# Side-chain changes in a minibinder against a DsrE family protein

Target, a bacterial DsrE family protein: MNTETRDLVVVVTHGIDHELSSVGLVIALGGMTSGLKVSIFLTSSGVDLVRRGAADTTHVKPLEPLADMLRDFVARGGTLWACTPCVKSRGYTQENLMEGVVIAGSSVMHELIKRGAATLSF

Starting design, a 66-residue minibinder: SEETEEILVEGMAAAYSFLDFSEEEAEEAARETAPVFLKYFKGMTPERARKIKRLIMEEVRRRRAQ

Predicted structure:
């Protein structure tokens, strides 16, 4: 079956120092490897994962290497959203975020869900 | 190790079966993705794999309760 792409939305709510953040990224990468179309929606503390340079400093196992996972996800065509109010409340602008991140409201995720996307949150 | 990989396969298969995958499709997808965990999670032990599986299963159970 190669004509239908199934959507998975992975919501990440924890920051760079939490094991669940890396679990979410690996599930997203694994989903892409398995043929799912994967989007990551970063909200709450999760937007800190994509603050430029932040992921390179984590030492929480088994998070190594969080920065490489983020870059690989984007390079493989994954969609990486950072929640608009969460970014704004922290004073971040696009210049503060890594390449490939799209600042977006939750409506982008809701549109995928309405078309049948599954969701997992971490 | 083989034990570590199998634990990860079990967790991921459960997650994928919640999607529109058949049970067989979910297991095959899980076996394709377990090496991704091992690639990025250096020093993976069976204990850490069980923790990851537990976290995934908690999410699957939450989705089923809705």
């Amino acid at each position: 079956m190669n004509t239908e792409t199934r959507d998975l939305v992975v919501v990440v709510t924890h920051g760079i120092d939490h094991e669940l953040s890396s679990v979410g990224l690996v599930i997203a990468l694994g989903g892409m490897t398995s043929g799912l179309k994967v989007s990551i929606f970063l909200t709450s503390s999760g937007v800190d994962l994509v603050r430029r340079g932040a992921a390179d400093t984590t030492h929480v196992k088994p998070l190594e290497p969080l920065a490489d996972m983020l870059r690989d996800f984007v390079a493989r065509g994954g969609t990486l959203w950072a929640c608009t109010p969460c970014v704004k409340s922290r004073g971040y602008t696009q210049e503060n975020l890594m390449e490939g991140v799209v600042i977006a409201g939750s409506s982008v995720m809701h549109e995928l869900i309405k078309r049948g996307a599954a969701t997992l949150s971490f | 190790s083989e034990e570590t990989e199998e634990i990860l396969v079990e967790g991921m298969a459960a997650a994928y079966s919640f999607l529109d995958f058949s049970e067989e499709e979910a297991e095959e997808a899980a076996r394709e993705t377990a090496p991704v965990f091992l690639k990025y999670f250096k020093g993976m032990t069976p204990e850490r794999a069980r923790k990851i599986k537990r976290l995934i299963m908690e999410e699957v159970r939450r989705r089923r309760a809705q």

The site centres on a target helix running through E19 to S34. It is flanked by a strand spanning A118 to F122 and by a loop and helix spanning K61 to D72. All structures are computed, and each effect on binding reflects a prediction model's assessment of the interface rather than a measurement. Each round alters the current lead, initially the starting design.

## Round 1: E25Q

Binder E25, in helix 2, forms a salt bridge with target R6. Changing it to glutamine leaves predicted binding about the same. Q25 cannot be placed reliably, but the charge appears dispensable at this stage.

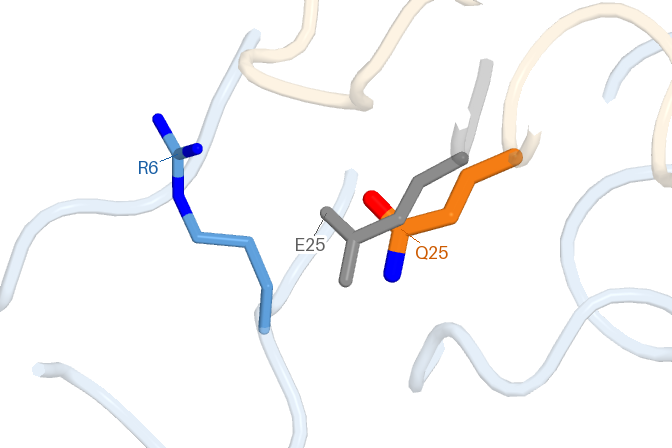
E25Q beside target R6, with the old side chain gray, the new one orange and target residues blue. Each close-up shows one of several predicted models, with close polar atoms joined by dashes; some don't hold up in repeat predictions, and the text doesn't count them.

## Round 2: Y16W

Tryptophan replaces helix 1 residue Y16, which hydrogen-bonds to the backbone of target G30 and G31. Modelled binding holds level. The larger ring's position is uncertain, and the change is not kept.

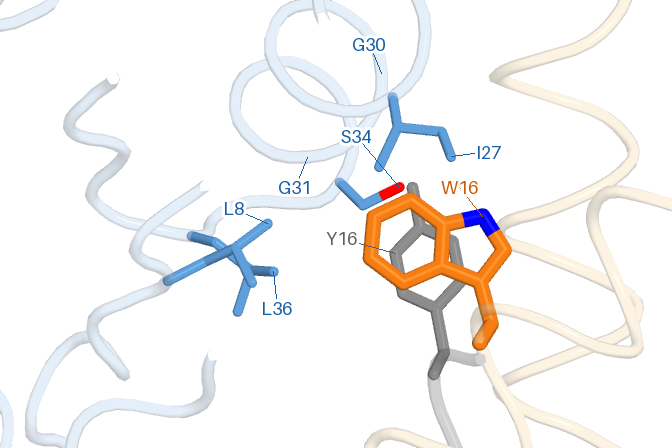
Y16W with target L8, I27, G30, G31, S34 and L36.

## Round 3: V36T and K51I

Binder V36 in helix 2 grazes target V26, L29, G30 and T33, while K51 in helix 3 pairs with target E19. Together, V36T and K51I make no appreciable difference to predicted binding. Neither new side chain has a dependable placement, and the lead stands.

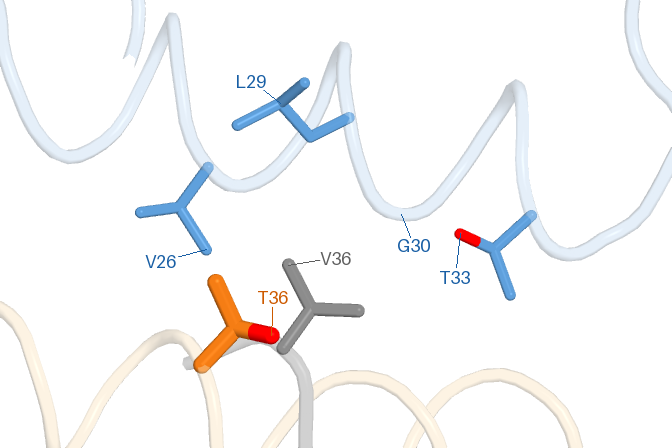
V36T with target V26, L29, G30 and T33.

## Round 4: L55F and E59F

In helix 3, L55 rests against target L20, and E59 meets target L120 and hydrogen-bonds to the S121 backbone. Converting both to phenylalanine is predicted to weaken binding. The rings' locations are unresolved, although losing the glutamate's hydrogen bond is one possible cost.

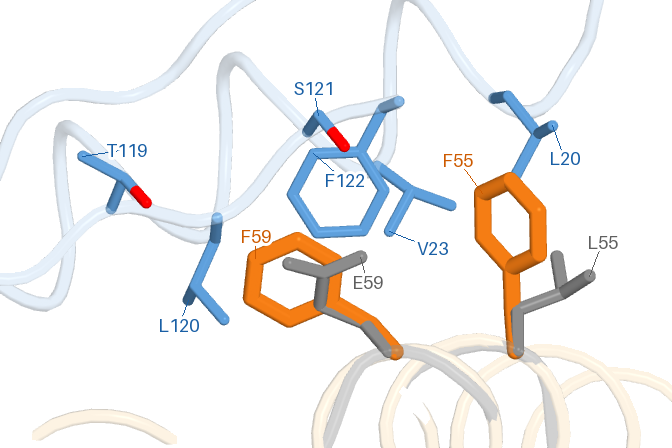
L55F and E59F, overlaid on the earlier design's pose, near target L20, L120 and S121.

## Round 5: F41L

Binder loop residue F41 contacts target S22, V26 and P62. With leucine there, computed binding is essentially unchanged. L41 reaches target L63 instead, and binder Y40 loses target P65. The rearrangement seems to offer no net benefit, and F41 stays.

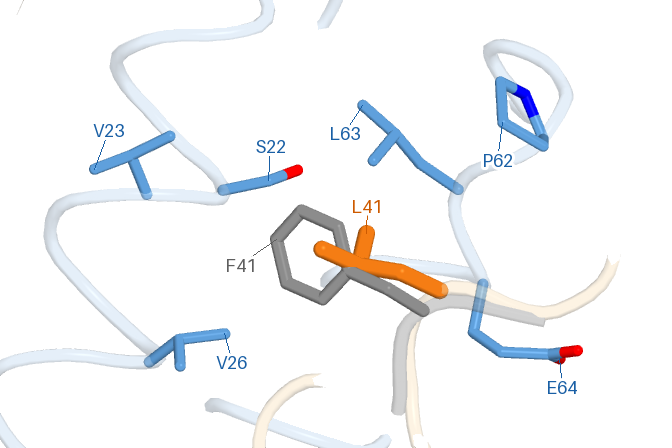
F41L among target S22, V26, P62 and L63.

## Round 6: I52V

This change shortens helix 3 residue I52, which lies against target V23. The predicted effect on binding is negligible. The valine's contacts are uncertain, and the starting design remains the lead.

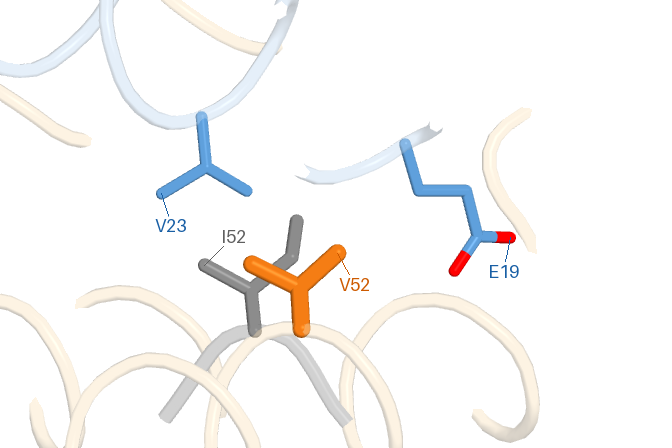
I52V with target E19 and V23.

## Round 7: A15I

Isoleucine replaces A15, a helix 1 residue with no consistent target contact. The change is predicted to strengthen binding greatly and is carried forward. I15 nestles against target I27 and L120, probably filling a hydrophobic gap between helix and strand that alanine cannot span. Binder Y16 also gains a hydrogen bond to target S34, and binder F18 meets target L120.

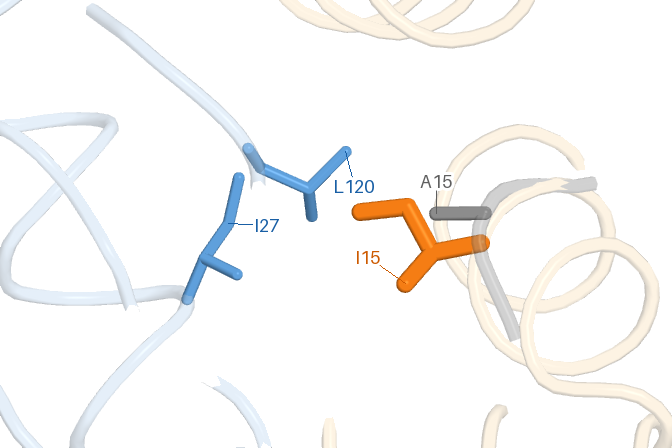
A15I with target I27 and L120.

## Round 8: R48E

Binder R48, in helix 3, forms salt bridges with target E19 and E64 and touches P62. Reversing its charge with glutamate weakens modelled binding, so R48 stays. E48 finds no stable partner, and helix 2 loses contacts with target V26, I27 and S34. Giving up the salt bridges without compensation is the likely cause.

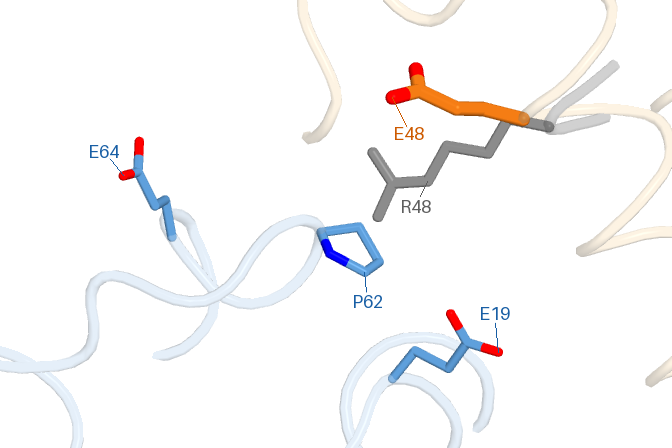
R48E with target E19, P62 and E64.

## Round 9: K51R

Arginine replaces binder K51, a salt-bridge partner of target E19. Predicted binding strengthens, and the variant becomes the current lead. R51 makes the same bridge, so the contacts alone do not explain the gain. Its broader charged group may engage the carboxylate more readily.

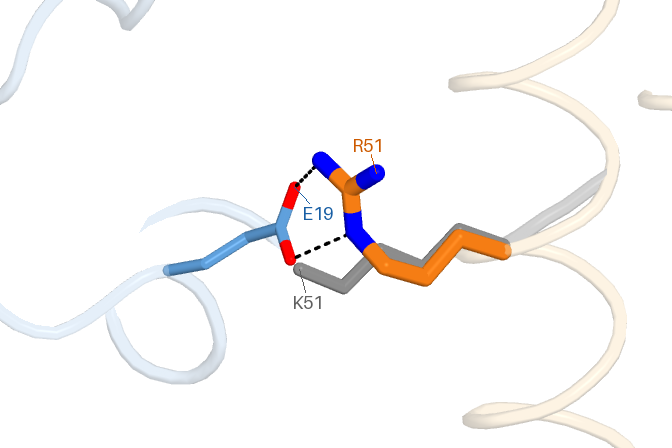
K51R beside target E19.

## Round 10: I52M and R63K

In helix 3, I52 touches target V23, while R63 hydrogen-bonds to target T119 and S121 and lies along L120. I52M and R63K are jointly predicted to strengthen binding, and both are kept.

M52 still meets V23, and K63 retains T119 and L120. Binder Y40 adds packing with target D68 and D72, as does F41 with target M69. However, binder A29 and T33 lose hydrogen bonds to target S34, and R48 loses its bridge to target E19. The binder may settle more favorably overall, but neither change can be credited alone.

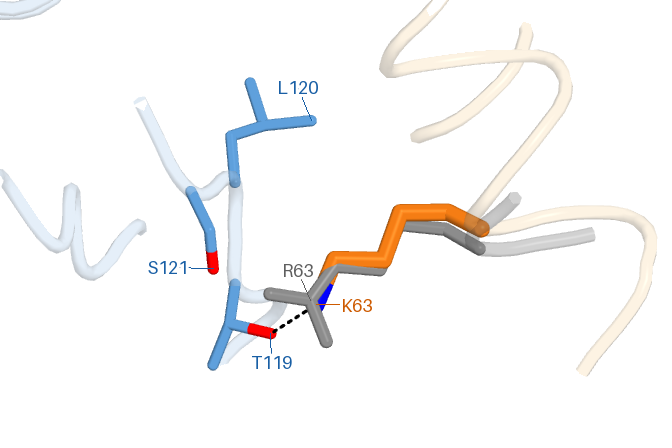
R63K with target T119, L120 and S121.

## Round 11: K63M

Methionine replaces binder K63, which hydrogen-bonds to target T119 and touches L120. Computed binding weakens sharply, and the change is dropped. M63 keeps the L120 contact but loses the hydrogen bond, suggesting that this strand needs a polar tip such as lysine or arginine provides.

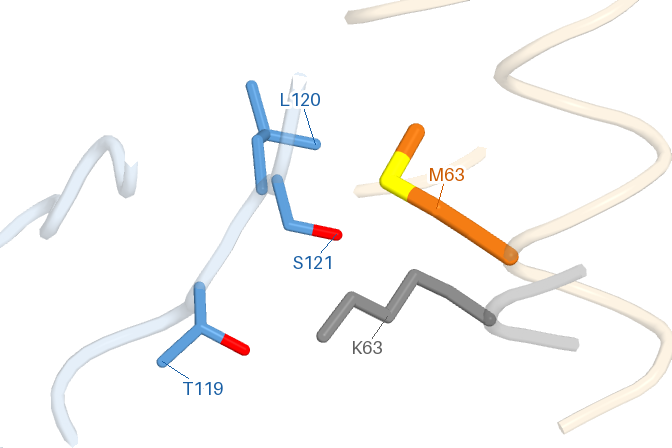
K63M with target T119, L120 and S121.

## Round 12: F41W

Binder F41 now sits among target S22, V26, P65 and M69. Enlarging it to tryptophan is expected to weaken binding severely, so the lead stands. W41 touches S22, V23 and V26 but gives up P65 and M69, perhaps because the double ring is too bulky to seat in the same way.

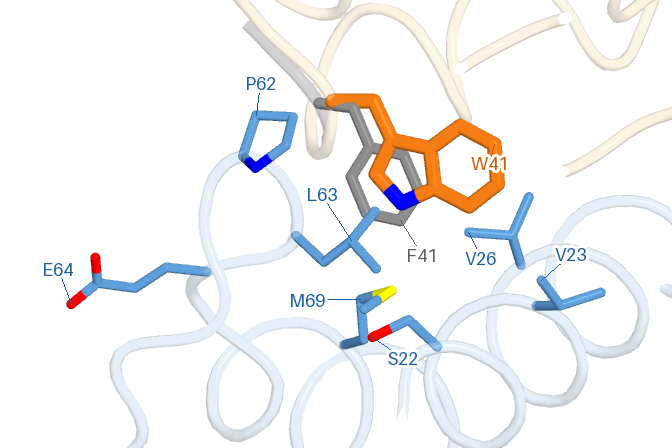
F41W among target S22, V23, V26, P62 and M69.

## Round 13: E25R and E32R

Arginines replace helix 2 residues E25, now only brushing target R6, and E32, which skims target T33 and S34. The pair weakens predicted binding and is discarded. R25 lies loosely by target N2, and R32 hydrogen-bonds to the target T33 backbone. Binder I15 loses target I27 and F41 loses target M69, which may outweigh the new polar contacts.

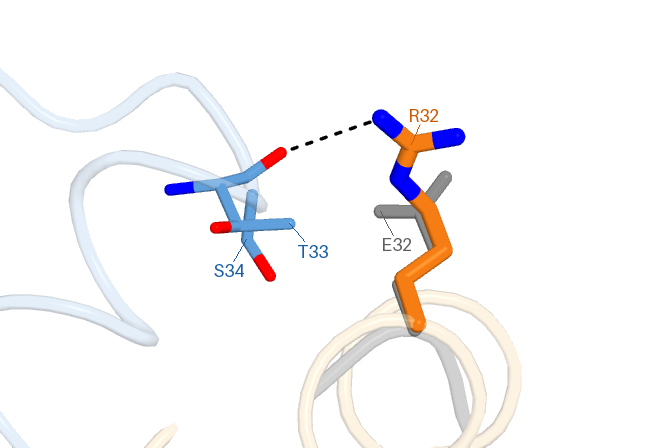
E32R with target T33 and S34.

## Round 14: L55Y

Binder L55 leans on target E19 and L20. Tyrosine here gives much the same modelled binding and is not adopted. Y55 keeps both contacts, hydrogen-bonds to E19 and reaches target V23, yet these additions bring no evident advantage.

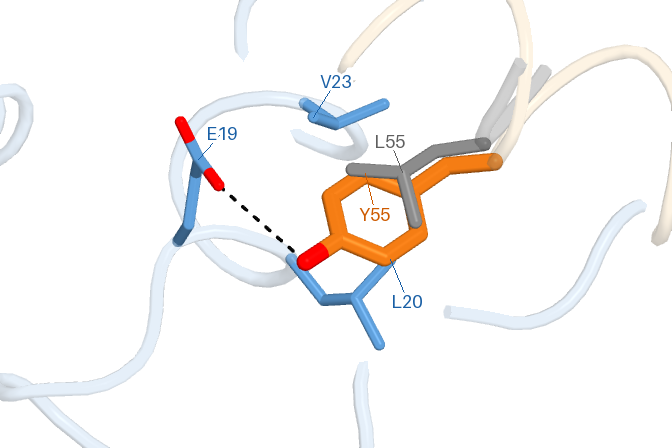
L55Y with target E19, L20 and V23.

## Round 15: F18Y and R48E

Helix 1 residue F18 contacts target L120. Binder R48, now without salt bridges, touches target P62 and hydrogen-bonds to its backbone. Combining F18Y with R48E is predicted to strengthen binding, and both enter the lead.

Y18 keeps L120 and adds a hydrogen bond to the target T119 backbone, while E48 forms a salt bridge with target K61. Unlike in round 8, the glutamate has a partner and displaces no bridge. This may explain the contrast, although F18Y could also account for the gain.

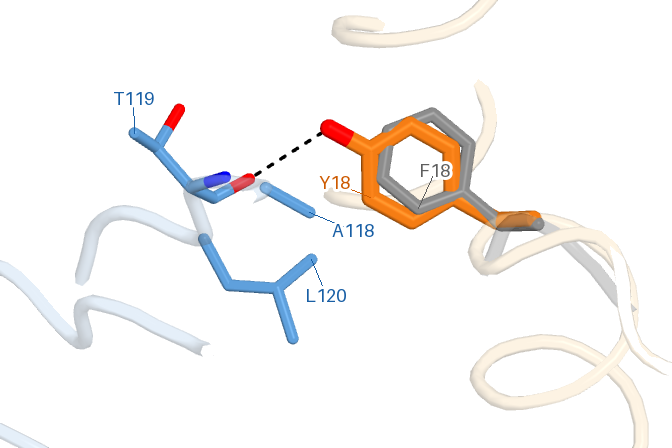
F18Y with target A118, T119 and L120.

## Round 16: V36N and F41Y

Binder V36 covers target L29, G30 and T33, and F41 contacts target S22, V26, P62, P65 and M69. With V36N and F41Y, predicted binding is far weaker, and neither is kept. N36 only grazes target T33, while Y41 hydrogen-bonds to the P62 backbone but loses S22 and M69. Added polarity plausibly disrupts packing at either position or both.

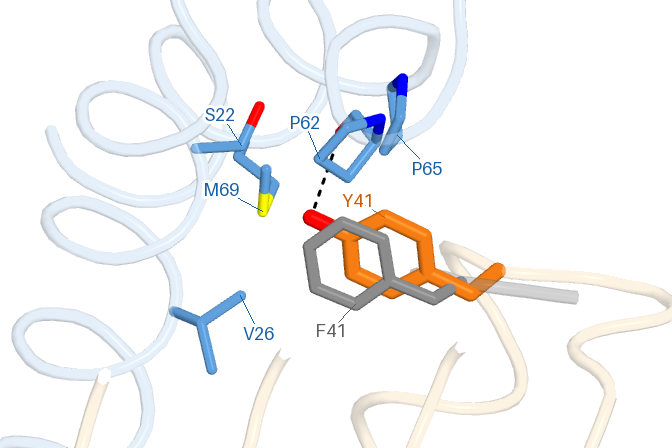
F41Y among target S22, V26, P62, P65 and M69.

## Round 17: F37E and E48Q

Glutamate replaces helix 2 residue F37, which rests on target V26, and glutamine replaces binder E48, the partner of target K61. Computed binding weakens, so both changes are dropped. E37 still touches V26, but Q48 scarcely reaches K61. Either the charge against a hydrophobic surface or the lost salt bridge could be responsible.

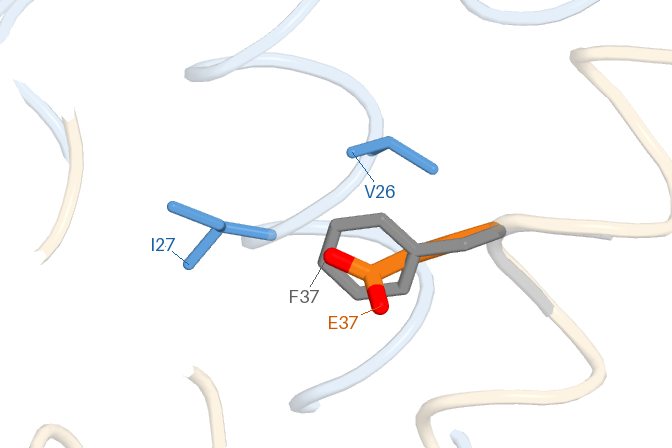
F37E with target V26 and I27.

## The best design

The best design carries A15I, F18Y, R48E, K51R, I52M and R63K. Its interface is confidently modelled, and it is predicted to bind far more strongly than the starting design.

Final sequence: SEETEEILVEGMAAIYSYLDFSEEEAEEAARETAPVFLKYFKGMTPEEARRMKRLIMEEVRRKRAQ

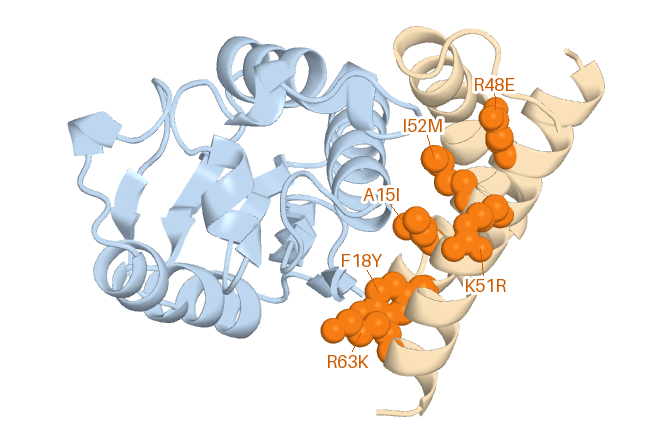
The final complex, with the target pale blue, the binder pale orange and side chains that differ from the start as orange spheres.

## What this target wants from a binder

The predictions favor hydrophobic coverage of the target's central helix. The clearest gain comes from isoleucine at binder position 15, bridging target I27 and L120. Binder V36, F37, M52 and I56 extend that surface, and phenylalanine at position 41 fits between target V26 and M69.

Around this core, the predictions favor matched polar groups: arginine at binder position 51 for target E19, and a hydrogen-bond donor at 63 for target T119. Binder Y18 and E48, facing target T119 and K61, are supported only as a pair.

The predictions argue against tryptophan at binder position 41, a nonpolar tip at 63 and an unpartnered glutamate at 48. Paired changes also suggest avoiding asparagine at 36 with tyrosine at 41, glutamate at 37 with glutamine at 48, phenylalanines at 55 and 59, and arginines at 25 and 32.